# Design review: a nanobody against an ArsR-type helix-turn-helix protein

The target is an HTH arsR-type domain-containing protein, and the sequence used here may be just one domain of it.

Target sequence: MSQDIEAIANTLKLLSDGTRLTILALLKEKELCVCDLVDLLQTTQPNVSQHLRKLKNGGLVTETKRKQWVYYSLNMDEKPYLQGILDEMPSMKEQIDQLDPDCCR

Starting nanobody: EVQLVESGGGLVQPGGSLRLSCAASGFTISEHWMSWVRQAPGKGLEWIGRIKRDGSTKYNPSLQSLVTISRDNSKNTLYLQMNSLRAEDTATYYCARWLIINGLFGYYWGQGTTVTVSS

Predicted structure:
Amino acid sequence: MSQDIEAIANTLKLLSDGTRLTILALLKEKELCVCDLVDLLQTTQPNVSQHLRKLKNGGLVTETKRKQWVYYSLNMDEKPYLQGILDEMPSMKEQIDQLDPDCCR
Amino acid sequence: EVQLVESGGGLVQPGGSLRLSCAASGFTISEHWMSWVRQAPGKGLEWIGRIKRDGSTKYNPSLQSLVTISRDNSKNTLYLQMNSLRAEDTATYYCARWLIINGLFGYYWGQGTTVTVSS
């Protein structure tokens, strides 16, 4: 349930990028770190980090620190309209299951 | 034009070994997450393993002791070494390229090569 048109519009601007939308679809399946995302997206760490920063500043992802590693998870708080968008994304579970377990050690 | 061509299949006796090849053209295999999958007659697809851009490999735990994935970047070719073959390894074997292109997620598949394990 959306109460603020400007807030919704700003969130939709964040989602208009294919990489950011893909990051959210991956995080829907599992909490991931930067190196996981670099592997799955087949891109660079600076590119992934830039997108994660924008998503964090927009309130769409949450960071959790565990030892020296930072994990990202999806934040849908107060944005129930995003569920419908993410439900249209194909499942990434098979690819996530193929990740290297040592990436975020 | 992007193309994946598997080869090296055929008839092999139980306990034998076989190396399959996947010649890639139209892209550089070392820049992509590449996989081997197989499909036995009347069965679904079974993931065998993958090699990432950095060369690290991961395998289906049920097949891990029997298979090895490698590549030769100078030949742009992916390999699957299979050992101790059994009748249940009879299948069509495919190499696959993981893609995120134009907002689509999935695999581009080769034509496959058939392995028959029979005494």

The site spans a helix end and loop at target Val38 to Thr43, a second stretch from Pro90 to Asp100, and the helix bearing Thr22. Both chains are numbered sequentially, without an antibody numbering scheme. Nothing has been assayed: all structures and effects on binding are model predictions. Each variant makes two swaps in the running best, initially the starting nanobody.

## CDR1, CDR2 and the target's Gln98

The first variant combines Trp33→Asn and Lys58→His. Trp33 lies against target Asp39, Leu40, Gln98 and Leu99 and hydrogen-bonds to Gln42 and Gln98, while Lys58 bonds to the target backbone at Asp97 and Leu99. The pair is expected to hurt badly. No reliable binding pose emerges, perhaps because the smaller side chains cannot span the same gaps.

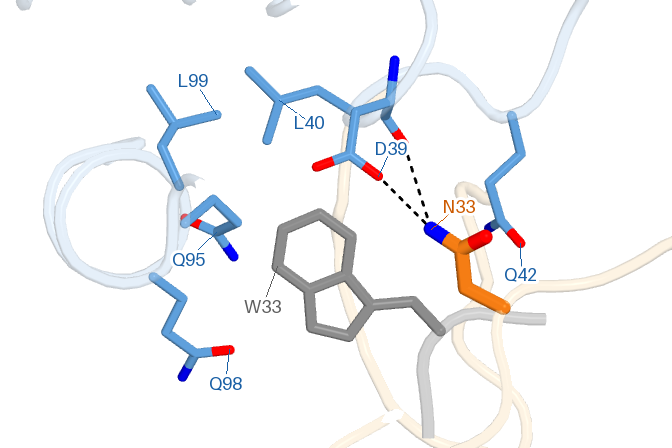
Trp33→Asn near target Asp39, Leu40 and Gln98, with the old side chain gray, the new one orange and target residues blue. In every panel, a dashed line is a polar contact in that particular model; the text counts only contacts that most of the models share.

Arg50→Phe comes with Tyr107→Val in CDR3. Arg50 hydrogen-bonds to the backbone of target Gln98, and Tyr107 grazes Gln95 and Gln98. This variant comes out far behind in the prediction. Its placement is uncertain, plausibly because phenylalanine cannot donate arginine's hydrogen bond.

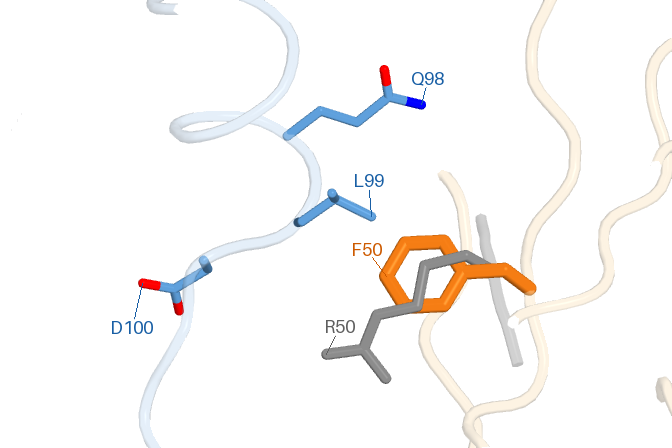
Arg50→Phe beside target Gln98, Leu99 and Asp100.

## Around the target's Gln42

His32→Asn is paired with Arg53→Pro. His32 only brushes target Gln42, whereas Arg53 hydrogen-bonds to the backbone of Val38, Gln42 and Thr43. The modelled interaction gets weaker. Asn32 still brushes Gln42, but Pro53 makes no lasting contact, binder Trp33 loses its bond to Gln42, and binder Lys52 stops packing against Asp39. Proline lacks hydrogen-bond donors and may also distort CDR2.

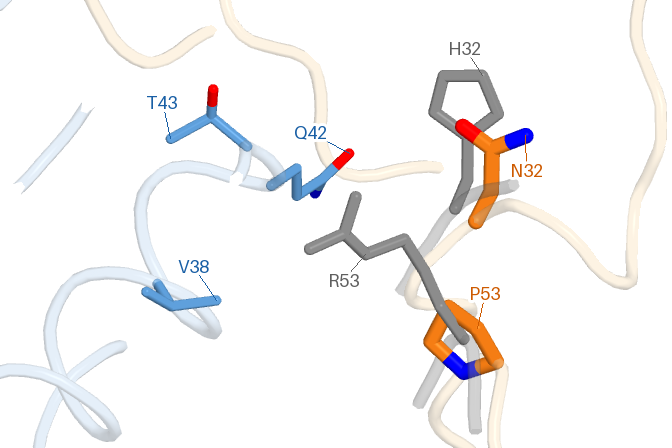
Arg53→Pro and His32→Asn with target Val38, Gln42 and Thr43.

His32→Asn next accompanies Trp98→Leu. Trp98 rests against target Gln42 and Gln95, bonds to the backbone of Leu40, and uses its own backbone to bond to Gln42. The pair is computed to be favorable and becomes the running best. Leu98 keeps only the Gln42 bond, and Asn32 remains marginal. Elsewhere, binder Arg50 and Lys52 gain salt bridges to target Asp100, and binder Leu104 meets target Pro90. Less bulk may let the nanobody settle differently, though neither swap is tested alone.

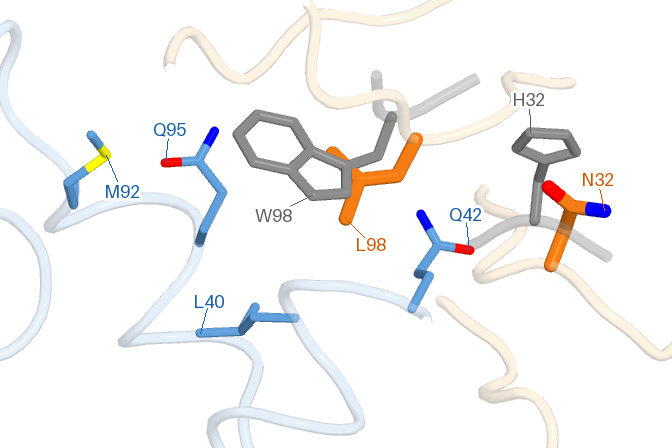
Trp98→Leu and His32→Asn with target Leu40, Gln42 and Gln95.

On this background come Leu98→Phe and Phe105→Ala. Leu98 has its backbone bond to target Gln42, and Phe105 sits among target Leu26, Leu40, Met92 and Gln95. The change is expected to hurt. Phe98 keeps the bond and reaches Gln95, but Ala105 merely grazes Met92, and binder Ile100 loses its packing against target Leu41. Alanine probably leaves a largely hydrophobic patch unfilled.

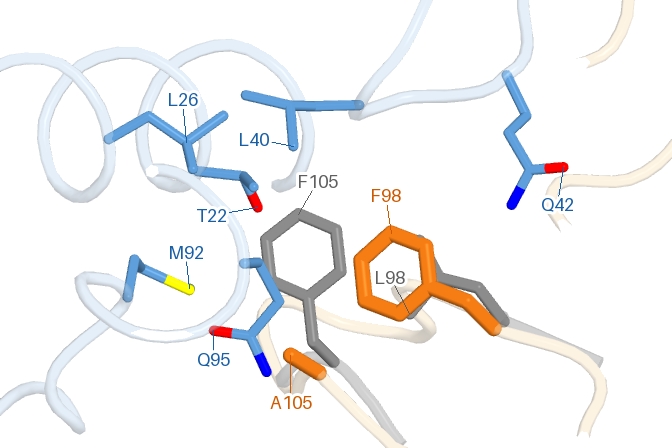
Phe105→Ala and Leu98→Phe with target Leu26, Leu40, Met92 and Gln95.

## CDR2 and its neighbors, from target Asp39 to Asp100

Arg53→Tyr and Leu104→Val replace the arginine bonded to the target backbone around Gln42 and the leucine resting on target Pro90. The modelled interaction gets much weaker, with no dependable pose. Tyrosine's single hydroxyl is unlikely to reproduce arginine's spread of hydrogen bonds.

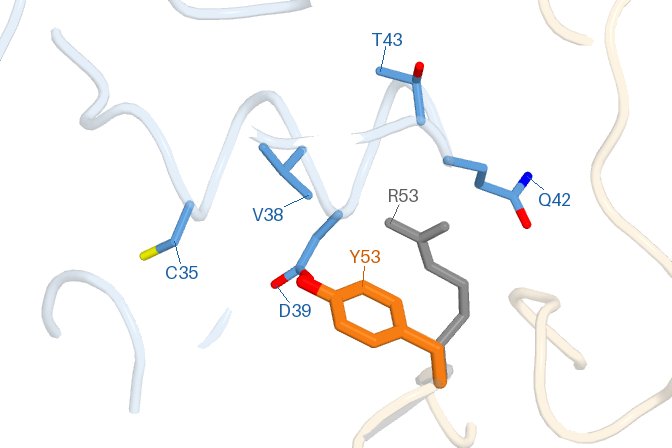
Arg53→Tyr, overlaid on the earlier pose, with target Val38, Gln42 and Thr43.

Arg53→Gln alters the same backbone contact, while Ser56→Gln changes a residue just within reach of target Asp100. The variant comes out behind in the prediction. Gln53 bonds to the backbone of target Asp39 instead, and Gln56 skims target Asp100 and Arg105. The shorter, neutral amide seems only a partial substitute for arginine.

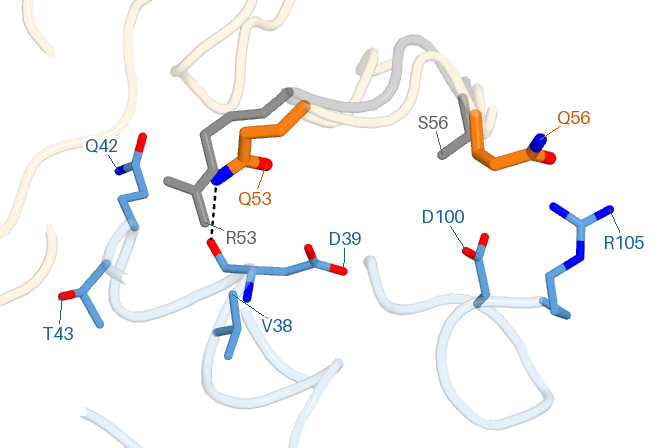
Arg53→Gln and Ser56→Gln with target Asp39, Gln42, Asp100 and Arg105.

Arg50→Leu and Lys58→Glu change two residues that bond to the target backbone from Asp97 to Leu99, with Arg50 also pairing with Asp100. The result is computed to be strongly unfavorable, and the nanobody cannot be placed with confidence. Both donors are gone, and glutamate may be repelled by this acidic stretch.

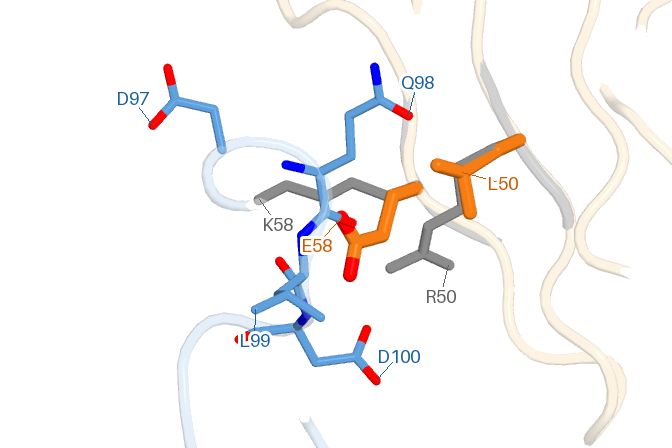
Lys58→Glu and Arg50→Leu, overlaid on the earlier pose, with target Asp97 to Asp100.

Lys52→Arg is combined with Gly103→Asp in CDR3. Lys52 forms salt bridges with target Asp39 and Asp100, and Gly103 lightly touches target Thr22 and Met92. These swaps are expected to hurt greatly, leaving no clear pose. Arginine retains the charge, so its bulk or the new aspartate's crowding could be responsible.

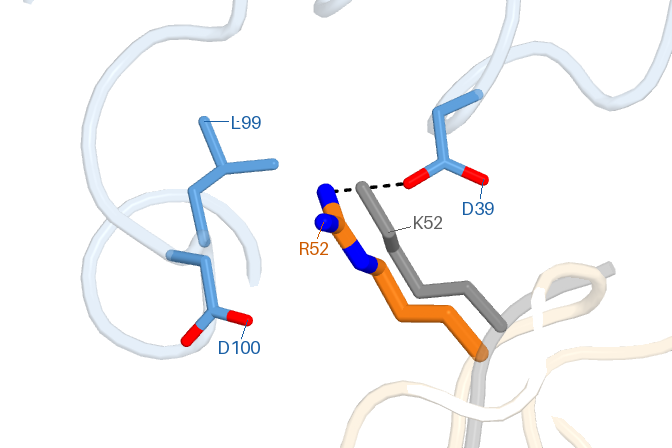
Lys52→Arg with target Asp39, Leu99 and Asp100.

Lys58→Tyr and Tyr107→Ser replace the lysine bonded to target Asp97 and Leu99 and the tyrosine skirting Gln95 and Gln98. The prediction puts this variant far behind. Its contacts cannot be trusted, but losing lysine's flexible, charged tip is a plausible cause.

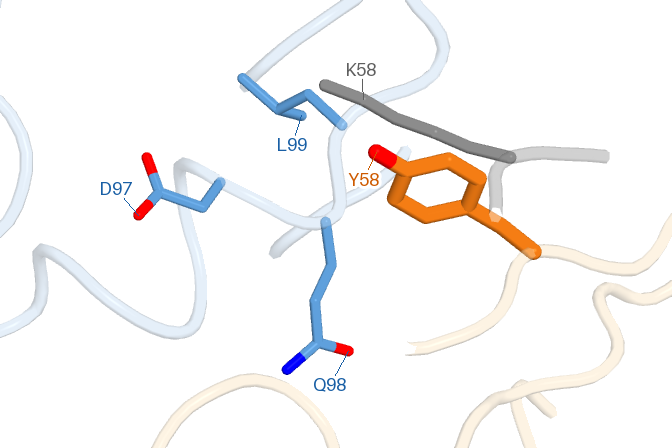
Lys58→Tyr with target Asp97, Gln98 and Leu99.

Trp33→Phe and Arg50→Gln alter two partners of target Gln98, which also contact Leu40 and Asp100 respectively. The modelled interaction weakens sharply, and no pose is convincing. Phenylalanine lacks the indole's hydrogen-bond donor and glutamine cannot form a salt bridge; either loss could matter.

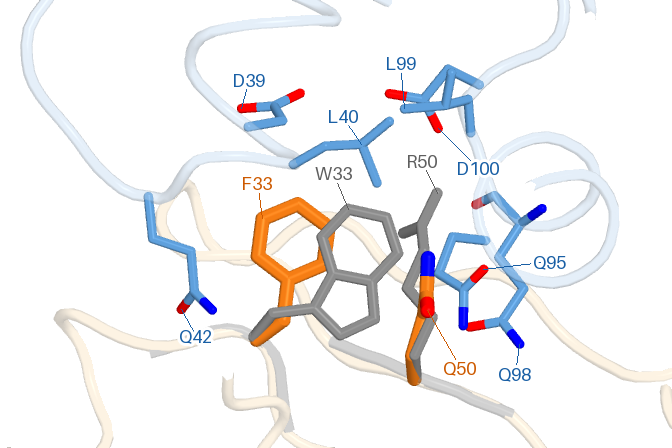
Trp33→Phe and Arg50→Gln, overlaid on the earlier pose, with target Leu40, Gln98 and Asp100.

## Between the target's Leu40 and Gln95

Leu98→Thr and Tyr107→His both fall in CDR3, where Leu98 bonds through its backbone to target Gln42 and Tyr107 grazes Gln95 and Gln98. The pair is computed to be highly unfavorable. Yet Thr98 keeps the bond, His107 still brushes Gln95, and binder Ser56 and Ile100 gain contacts with target Asp100 and Thr22 respectively. The contacts do not explain this result.

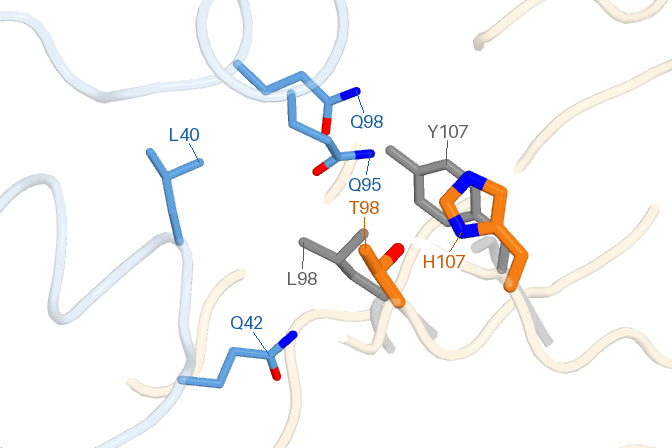
Leu98→Thr and Tyr107→His with target Gln42, Gln95 and Gln98.

Trp33→Leu and Lys52→Tyr exchange the ring spanning target Leu40 and Gln98 and the charge linking Asp39 and Asp100. This variant falls far behind in the prediction and has no secure placement. Reduced packing and the missing salt bridges may both contribute.

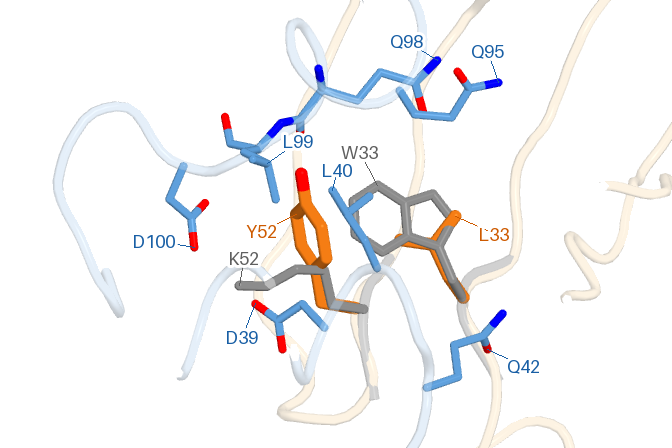
Trp33→Leu and Lys52→Tyr, overlaid on the earlier pose, with target Asp39, Leu40, Gln98 and Asp100.

Ile29→Phe changes a CDR1 residue with no consistent target contact, while Ile100→Val shortens the CDR3 residue against target Leu41. Together they are expected to hurt substantially. Val100 contacts Leu41 and Gln42, and binder Asn32 and Trp33 gain contacts with Gln42. However, Trp33 loses its packing against Leu40 and Leu99 and its bond to Gln98. The bulkier Phe29 may shift CDR1 from within.

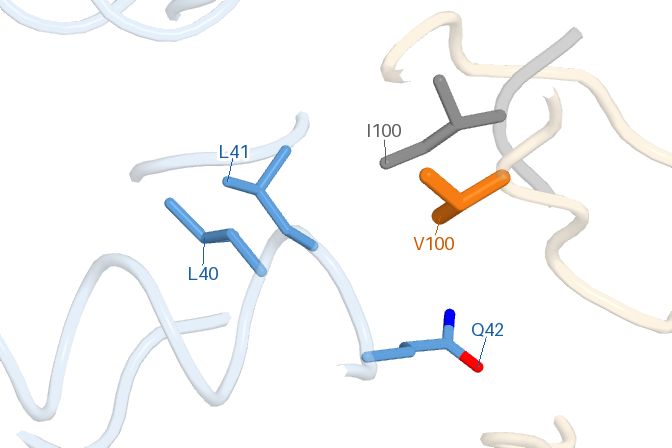
Ile100→Val with target Leu40, Leu41 and Gln42.

## The target's exposed backbone

Arg53→Lys and Ile100→Leu are conservative swaps at the contacts with the target backbone around Gln42 and with Leu41. The modelled interaction gets weaker. Leu100 still meets Leu41, but Lys53 finds no stable partner and binder Trp33 loses its Gln42 bond, despite new contacts from binder Ser56 and Leu98. Positive charge alone appears insufficient at position 53.

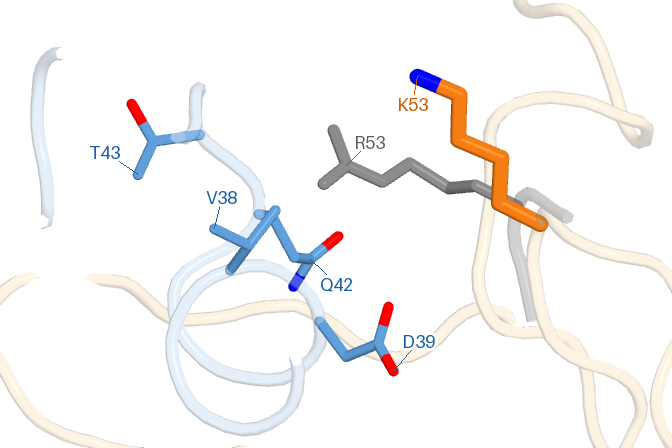
Arg53→Lys with target Val38, Gln42 and Thr43.

Glu31→Ser changes a CDR1 residue that skims target Gln42, and Lys58→Ser replaces the donor to the backbone of Asp97 and Leu99. The combination is computed to be very unfavorable. Ser31 keeps its faint contact, while Ser58 only brushes target Gln98, probably being too short to reach the backbone.

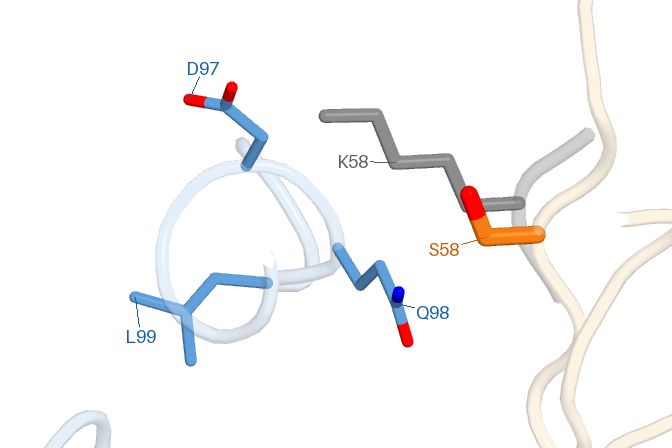
Lys58→Ser with target Asp97, Gln98 and Leu99.

## The CDR3 tip

Ile100→Val is now paired with Leu104→Phe. Ile100 lies against target Leu41, and Leu104 against target Pro90. The variant comes out far ahead in the prediction and becomes the running best. Val100 retains Leu41, while Phe104 rests on target Gly18, whose lack of a side chain may leave room for a flat ring. Binder Phe105 gains Leu41, and binder Trp33 trades packing against Leu99 for Gln42. Val100 also appears in the unfavorable Phe29 variant, so its own contribution, and that of Phe104, remains unresolved.

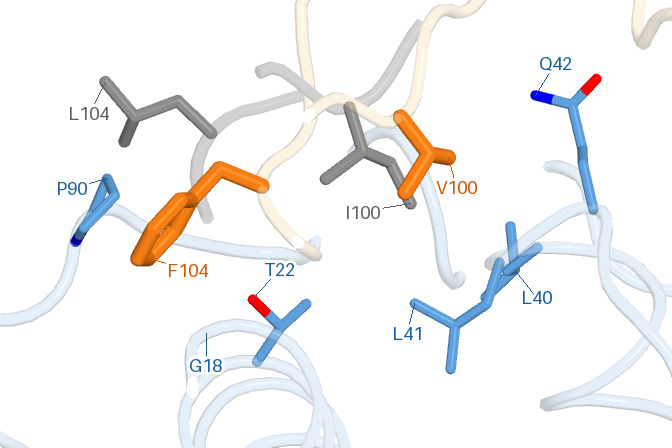
Ile100→Val and Leu104→Phe with target Gly18, Leu41 and Pro90.

## CDR1 and CDR2 across the site

Trp33→Asn and Arg53→Leu replace the ring against target Asp39, Leu40, Gln42 and Gln98 and the donor to the neighboring target backbone. The modelled interaction gets far weaker, with no credible pose. The revised CDR3 apparently cannot compensate for that lost packing and hydrogen bonding.

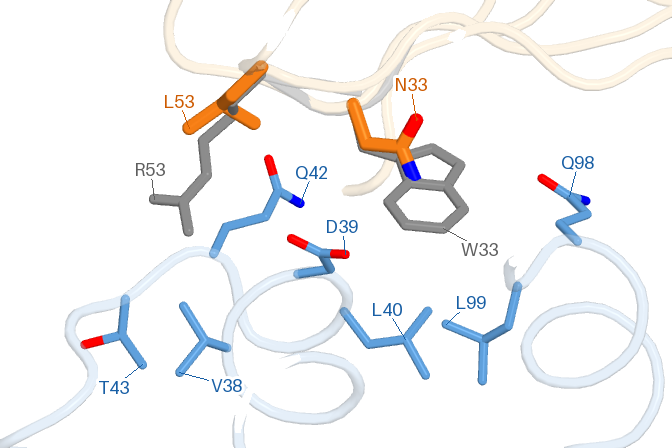
Trp33→Asn and Arg53→Leu, overlaid on the earlier pose, with target Val38, Leu40, Gln42 and Gln98.

Asn32→Gln accompanies Arg50→His. Asn32 grazes target Gln42, whereas Arg50 bonds to the Gln98 backbone and pairs with Asp100. The swaps are expected to hurt severely, and the pose becomes uncertain. Histidine, shorter and mostly neutral, probably cannot fill both of arginine's roles.

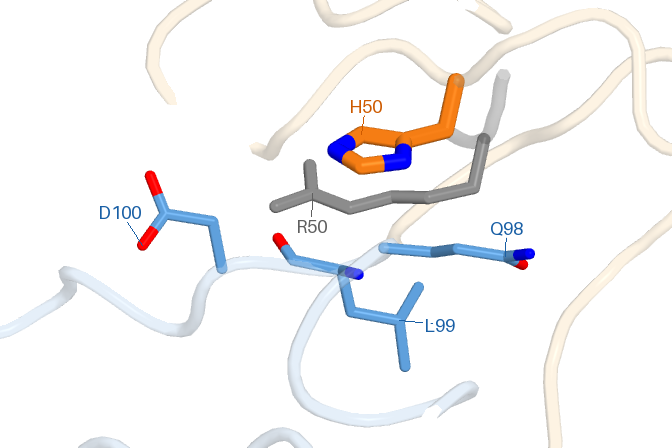
Arg50→His with target Gln98, Leu99 and Asp100.

## The whole interface

The best design carries His32→Asn, Trp98→Leu, Ile100→Val and Leu104→Phe. It comes out far ahead of the start in the prediction, with a confidently modelled interface.

Final nanobody: EVQLVESGGGLVQPGGSLRLSCAASGFTISENWMSWVRQAPGKGLEWIGRIKRDGSTKYNPSLQSLVTISRDNSKNTLYLQMNSLRAEDTATYYCARLLVINGFFGYYWGQGTTVTVSS

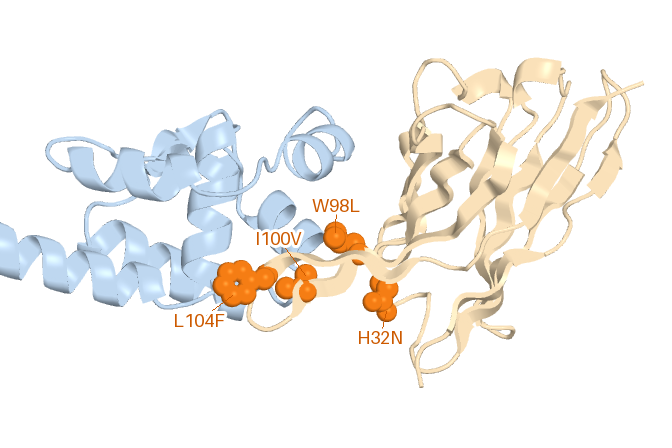
The whole complex, with the target pale blue, the binder pale orange and side chains that differ from the start as orange spheres.

The predictions favor long, positively charged hydrogen-bond donors in CDR2. Binder Arg53 serves the target backbone around Gln42, Arg50 and Lys58 serve the backbone from Asp97 to Leu99, and Lys52 pairs with target Asp39 and, alongside Arg50, Asp100. In CDR1, they favor Trp33, whose broad ring links both target stretches.

In CDR3, they favor medium-sized aliphatic residues, Leu98 and Val100, together with aromatic ones: Phe104 over target Gly18, and Phe105 in the patch around target Leu26, Leu40, Leu41 and Met92. In the final model, binder Gly103 also bonds through its backbone to target Thr22, and binder Tyr107 lies against target Glu94.

The predictions argue against shortening or neutralizing the basic CDR2 residues, shrinking Trp33 or Phe105, and assuming that lysine and arginine are interchangeable. More tentatively, they discourage bulk at binder position 29, threonine at 98 and an acid at 103. Because every swap comes in a pair, each single-position preference remains an inference.